Substitutions in a minibinder against a family 2 glycosyl transferase

The target was a family 2 glycosyl transferase from Hyphomicrobiales.

Target sequence: MLTVVIETRNDEDALASTLGSLVSAAVEGVVREVLVHDRGSTDRTAAVIDHTGCTLVREGALASSLARARGDWILVLEPGARLLDGWMDAVMEHTGSAGHPVRFSRAANGRAEKLMRLFRRANPLADGVLVMKGDALARLRPEDGVEALARRSPRKRLKAEIRPAAPRRAVR

Starting minibinder sequence: MKPSEIKALYEEYEKDTSDSELGRRIARALGEVAAQPFAPANLEEALLYLSLFRMAVQINDKLQ

The predicted pose of the binder on its target:
């Protein structure tokens, strides 16, 4: 069982896209909880959270919310990212046999891949992060955001693919 | 089955959650819809589809 964590601001369509791709995982019982760290959205992000049944994490409350998470493993995704076919099997195999964090493999034909090639910046969350809850909690200070979960992680990857989110240009 | 029809069945299920046969019927219908691409035409369709996530979690919790 996974708890998914997504941090977002004013990105209702991207958030909905990622959450829509997770419905099959909810049906399979692989994902039973989504925590959304909303950084002060003024668009319809709140409606997306409410209809999906996500848990709204208030600013500064990520660590305490993760401590109460239902999943033993935490999957961090950016709004707009999509996991491609076979990802649930790959995740469940990894969580059943290993304890170390992993990322997904970058899909070569994804729209985000084309955009990122020319303007690649180190984005530790672009390929997702799958990490045990205990390890995630050990890495978080009380005020940390999701970026702390990807900092200094091993470079091991699952063969399952991710299509990363499009780059965000004006985000402060 | 369409997402709106699943929601109507789920609303009936909420009235009597001891009906495990109805719960399993809803779970099967959710699986069939979730196998289709996520491609809503507008926000209202997107929100209806996303409510299937909440229903799937709740059904799985109750059928345990």
């Amino acid at each position: 069982m996974l708890t998914v964590v997504i941090e977002t601001r004013n990105d209702e369509d991207a958030l909905a896209s990622t959450l829509g791709s997770l419905v099959s995982a909810a049906v399979e019982g692989v994902v039973r909880e989504v925590l959304v760290h909303d950084r002060g959205s003024t668009d319809r992000t709140a409606a997306v959270i409410d209809h999906t049944g996500c848990t709204l994490v208030r600013e500064g409350a990520l660590a305490s919310s993760l401590a109460r998470a239902r999943g033993d493993w935490i999957l961090v995704l950016e709004p707009g990212a999509r996991l491609l076919d076979g990802w649930m099997d790959a995740v469940m195999e990894h969580t059943g046999s290993a304890g170390h964090p992993v990322r997904f493999s970058r899909a070569a034909n994804g729209r985000a891949e084309k955009l990122m090639r020319l303007f690649r910046r180190a984005n530790p969350l672009a390929d997702g992060v799958l990490v045990m809850k205990g390890d995630a909690l050990a890495r978080l200070r009380p005020e940390d955001g999701v970026e702390a979960l990807a900092r200094r992680s091993p470079r091991k990857r699952l063969k399952a693919e991710i299509r990363p989110a499009a780059p965000r240009r004006a985000v402060r | 089955m369409k997402p709106s029809e699943i929601k109507a069945l789920y609303e009936e299920y909420e009235k009597d959650t001891s009906d495990s046969e109805l719960g399993r019927r809803i779970a099967r219908a959710l699986g069939e819809v979730a196998a289709q691409p996520f491609a809503p035409a507008n926000l209202e369709e997107a929100l209806l589809y996303l409510s299937l996530f909440r229903m799937a979690v709740q059904i799985n919790d109750k059928l345990q």

All structures and binding outcomes described here were predicted by a computer model, and none was measured.

1. L47R, made in the starting design, gave a large predicted loss. Leu47, on helix 3 of the binder, had rested against target Ala47, Val48 and His51; with arginine there, the model could not place the binder reliably. A long, charged side chain probably suited this largely nonpolar patch poorly, though there were no trustworthy new contacts to confirm it. The starting design remained the baseline.

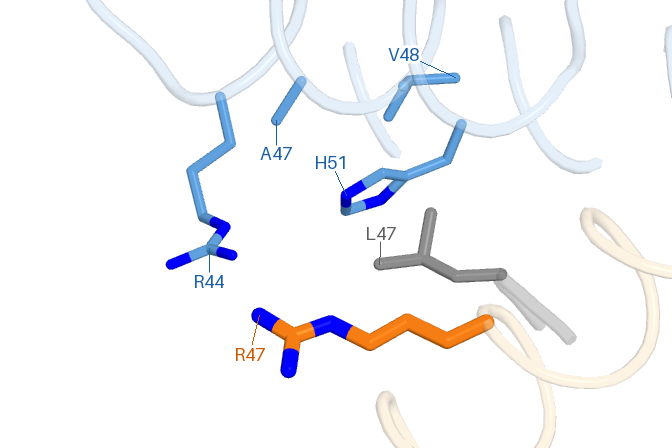
L47R beside target Arg44, Ala47, Val48 and His51, with the old side chain in gray, the new one in orange and target residues in blue. Throughout, dashed lines are the polar contacts of just the one model drawn; a bond that most other predictions lack is treated as absent in the text.

2. With L43F, predicted binding was improved. Leu43 on binder helix 3 had reached only target Arg44, whereas phenylalanine kept that contact and extended to Ala47 and Val48. The larger ring appeared to cover nonpolar surface beyond the reach of leucine. L43F was carried forward into the baseline.

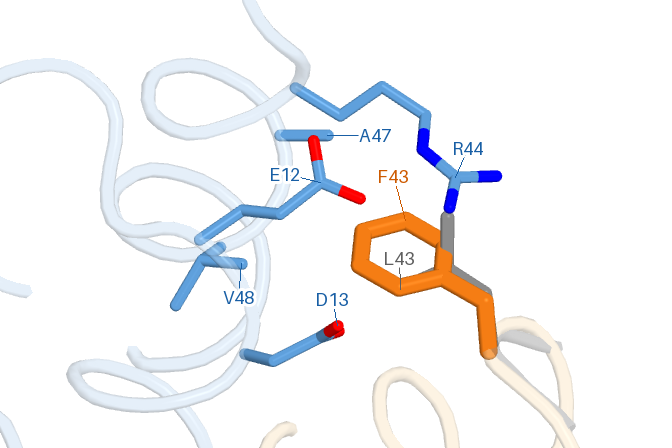
L43F with target Glu12, Asp13, Arg44, Ala47 and Val48.

3. R54K left computed binding about the same. Like arginine, lysine at this helix 3 position lay against target Gly53 and made a backbone-to-backbone hydrogen bond with Thr52. It lacked the hydrogen bond from arginine to the backbone of target Asp50, which suggested that this bond contributed little. The baseline kept Arg54.

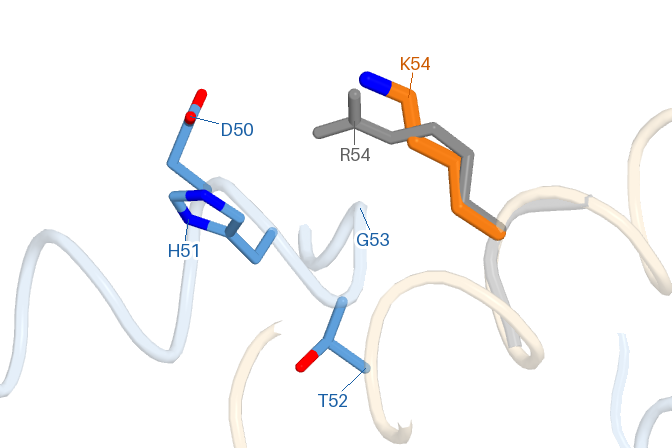
R54K with target Asp50, His51, Thr52 and Gly53.

4. L50M made the design much less likely to bind, by the model. Leu50 on binder helix 3 had nestled among target Ala16, Leu19 and Thr52, and the methionine variant yielded no dependable arrangement of the complex. Since methionine is also hydrophobic and similar in size, the branched shape of leucine may have been what mattered. The substitution was dropped.

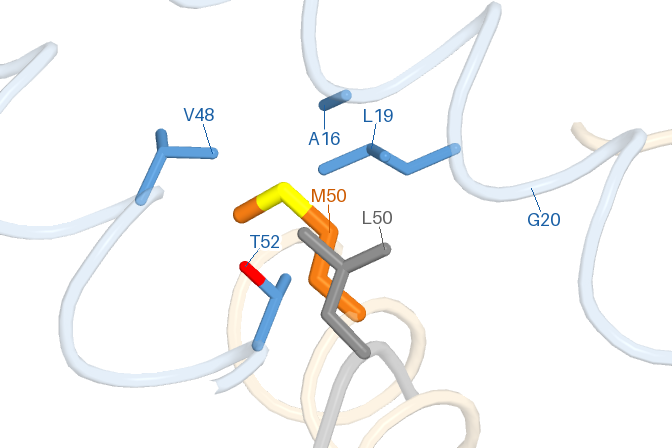
L50M among target Ala16, Leu19, Gly20, Val48 and Thr52.

5. Predicted binding was essentially unchanged by D61L. Asp61, near the end of binder helix 3, had formed salt bridges with target Arg32 and Arg70, while leucine only grazed Arg32. The charge pairs seemed to add little, as often happens when water competes for them. Asp61 stayed in the baseline.

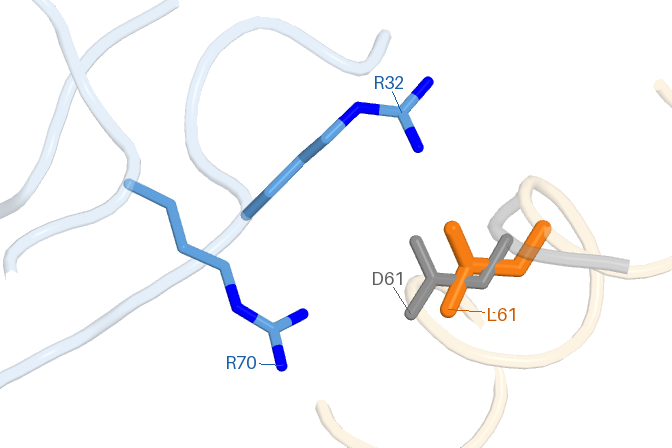
D61L with target Arg32 and Arg70.

6. Computed binding went down sharply with L50K. Lysine kept the contact with target Ala16 but gave up Leu19 and Thr52, lying instead against Glu12 and forming salt bridges with Glu12 and Asp13. Elsewhere, binder Leu47 gained a backbone hydrogen bond with target His51, and binder Phe53 reached target Leu19. Binder Ala34, Phe38 and Phe43, however, lost touch with target Ser24, Gly20 and Arg44, respectively. The new interactions apparently could not repay the disrupted packing, and Leu50 was retained.

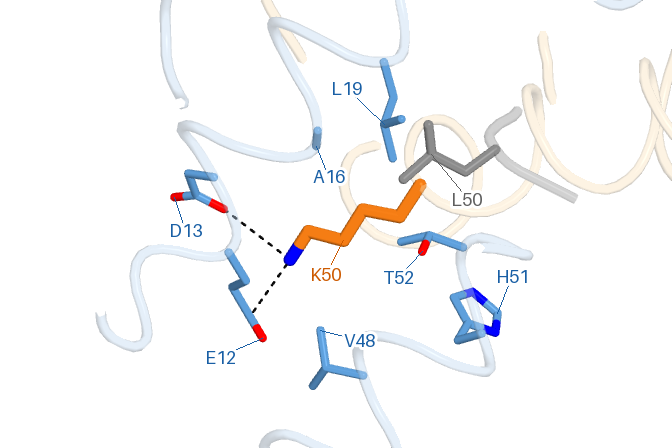
L50K with target Glu12, Asp13, Ala16, Leu19 and Thr52 among the residues shown.

7. A56G was expected to hurt binding. Ala56 on binder helix 3 had fitted against target Ala26 and Val27, which glycine scarcely reached, although binder Leu30 now settled against Val27. Removing the methyl group probably cost useful packing, and glycine may also have loosened the helix. The baseline kept alanine.

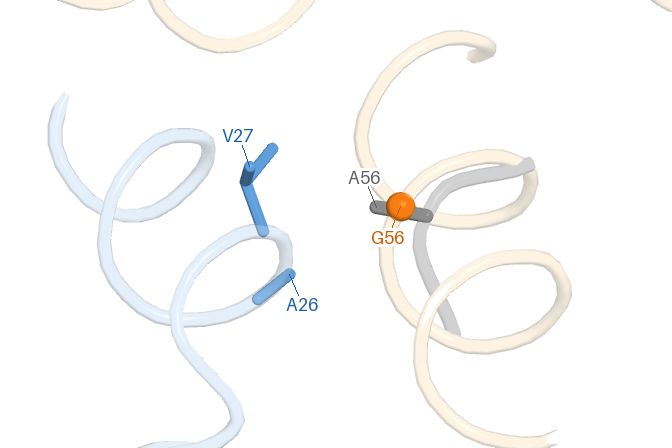
A56G beside target Ala26 and Val27.

8. L30F produced a large predicted loss. Leu30 on binder helix 2 had only brushed target Val27, and phenylalanine made fuller contact with it, so the contacts did not explain the result. One possibility was that the ring was too bulky for the surrounding space. It was not kept.

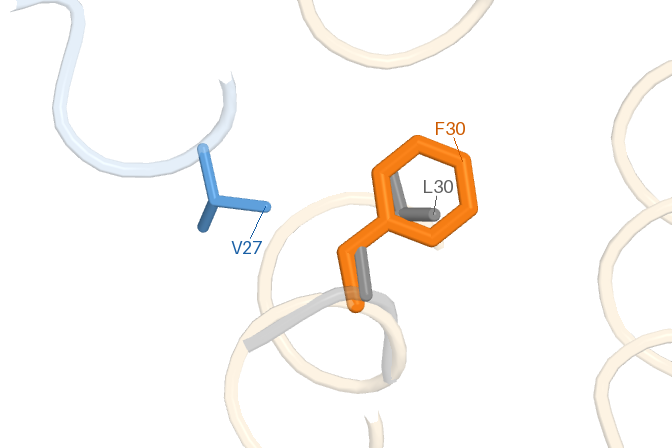
L30F beside target Val27.

9. L30I brought a predicted gain. Isoleucine turned the glancing contact with target Val27 into proper packing, while binder Arg54 lost its hydrogen bond to the backbone of target Asp50. Because phenylalanine had also reached Val27, the benefit probably depended on doing so with a compact side chain branched near the backbone. The baseline became L43F+L30I.

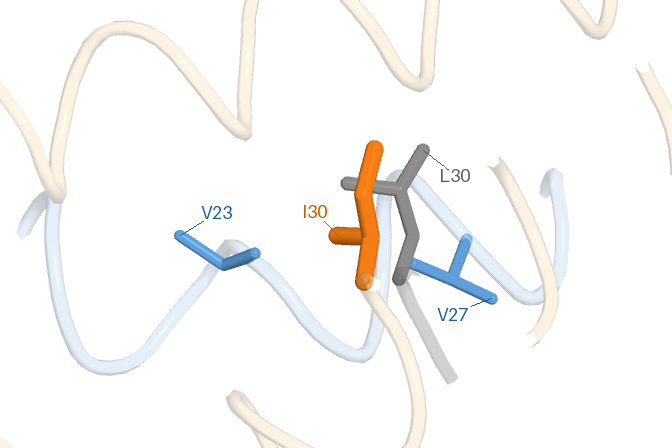
L30I with target Val23 and Val27.

10. F43H made no appreciable difference to predicted binding. Histidine stayed against target Arg44 but lacked the contacts of phenylalanine with Ala47 and Val48. This qualified the reading of step 2: a flat ring against Arg44 may have mattered more than the extra nonpolar reach. Phe43 remained in the baseline.

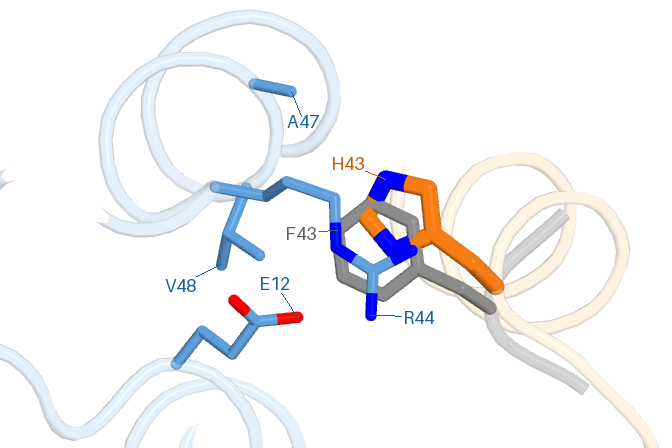
F43H with target Glu12, Arg44, Ala47 and Val48.

11. With F43V, predicted binding was reduced. Valine touched only target Arg44, and two other contacts lapsed: binder Leu47 with target Ala47, and binder Val57 with target Arg32. Leucine, histidine and valine had each contacted Arg44 alone, yet only histidine matched phenylalanine, which supported a preference for an aromatic ring. Valine was set aside.

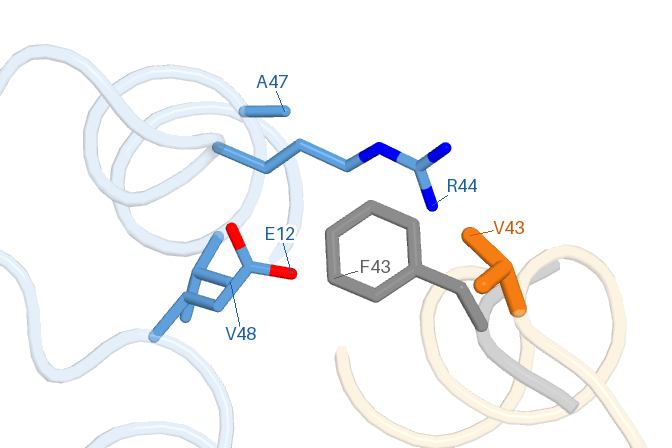
F43V with target Glu12, Arg44, Ala47 and Val48.

12. L48D left the design about as likely to bind, by the model. Neither leucine nor aspartate at this helix 3 position made a lasting contact with the target, which was presumably why the added charge was tolerated. The baseline did not change.

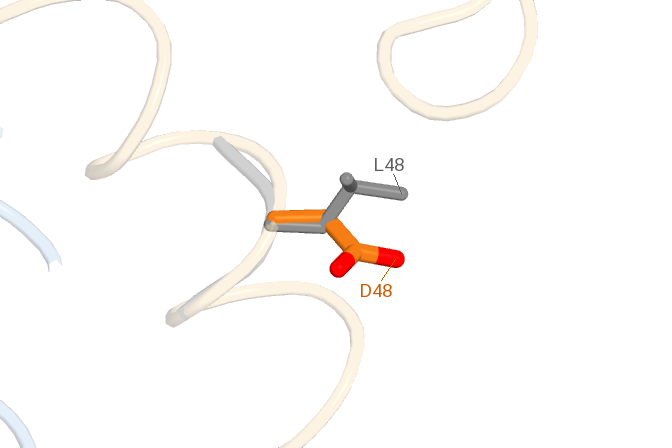
L48D, with no target residue near enough to be drawn.

13. Computed binding held roughly steady with R54P. Arginine had lain against target Gly53 and shared a backbone hydrogen bond with Thr52; proline simply rested on Thr52. Proline has no amide hydrogen to donate and often distorts helices, so its tolerance suggested that the interface depended little on that bond or on the arginine side chain. Arg54 was retained.

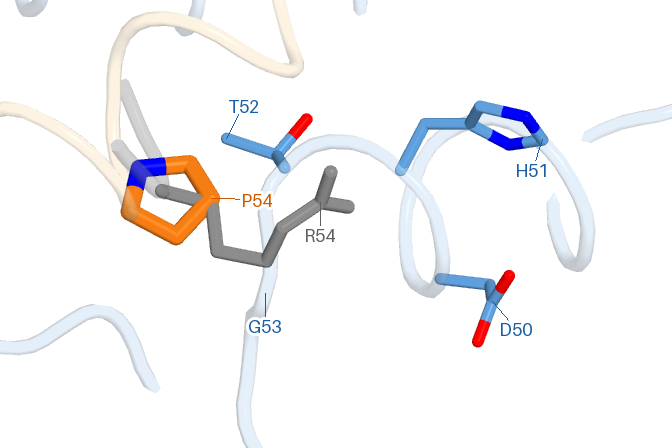
R54P with target Asp50, His51, Thr52 and Gly53.

14. L50F was expected to hurt binding severely. Phenylalanine kept target Ala16 and Thr52 and added Val48 and His51, but lost Leu19. Binder Arg54 gained packing against target Thr52, while Phe38 in the binder loop came away from target Ala16 and Ser17, and binder Leu47 from target Val48. The ring seemed to crowd out its neighbours without filling the place leucine had occupied. Leu50 again stayed.

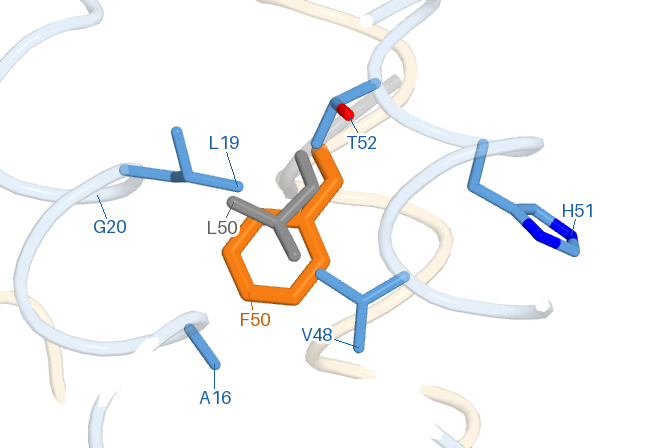
L50F among target Ala16, Leu19, Gly20, Val48, His51 and Thr52.

15. D61T gave neither a clear predicted gain nor a loss. In this baseline Asp61 formed a salt bridge with target Arg70 alone, and threonine made only faint contact with that residue. As in step 5, the negative charge appeared dispensable. The substitution was not carried forward.

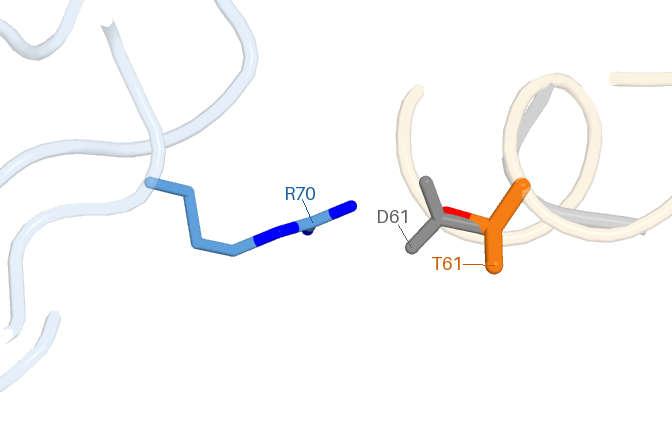
D61T beside target Arg70.

16. Computed binding went down with A56K. Lysine still met target Ala26 and Val27, but binder Ile30 lost its packing against Val27, binder Asn60 its hydrogen bond to the Val27 backbone, and binder Phe43 its contact with target Ala47. The long, charged side chain probably prevented the close approach that alanine allowed. Ala56 was kept.

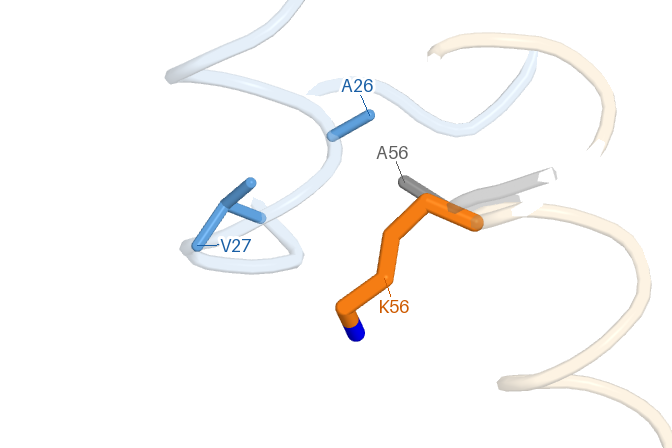
A56K beside target Ala26 and Val27.

The best design overall was L43F+L30I. Its predicted binding was greatly improved over the start, and its interface was modelled with confidence.

Final sequence: MKPSEIKALYEEYEKDTSDSELGRRIARAIGEVAAQPFAPANFEEALLYLSLFRMAVQINDKLQ

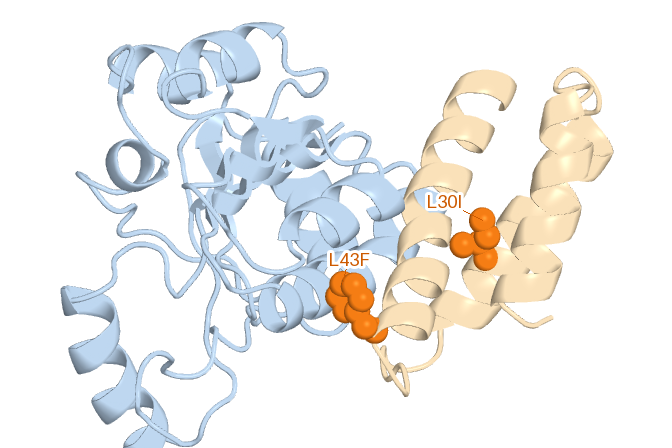
The whole final complex, with the target in pale blue, the binder in pale orange and the substituted side chains, Ile30 and Phe43, as orange spheres.

Taken together, the predictions favored a closely fitted, mostly nonpolar face on binder helix 3, supported by helix 2 and the connecting loop. Position 50 appeared especially demanding, with leucine against target Ala16, Leu19 and Thr52 far ahead of methionine, lysine or phenylalanine. The model also favored leucine over arginine at binder position 47, an aromatic ring at 43 against target Arg44, and both alanine at 56 and isoleucine at 30 against target Val27. Binder positions 48, 54 and 61 tolerated the substitutions tried.

Other parts of the modelled interface were never varied, so their preferences remained unknown. Binder Phe53 sat among target Leu22, Val23, Ala26, Val31, Val34 and Thr52; binder Ala34, Phe38, Tyr49 and Val57 added further packing; and binder Asn60 formed hydrogen bonds with the backbone of target Ala26 and Val27. Among the positions that were varied, the predictions argued against long, positively charged side chains at 47, 50 and 56, phenylalanine at 30 and 50, and shrinking to valine at 43 or glycine at 56.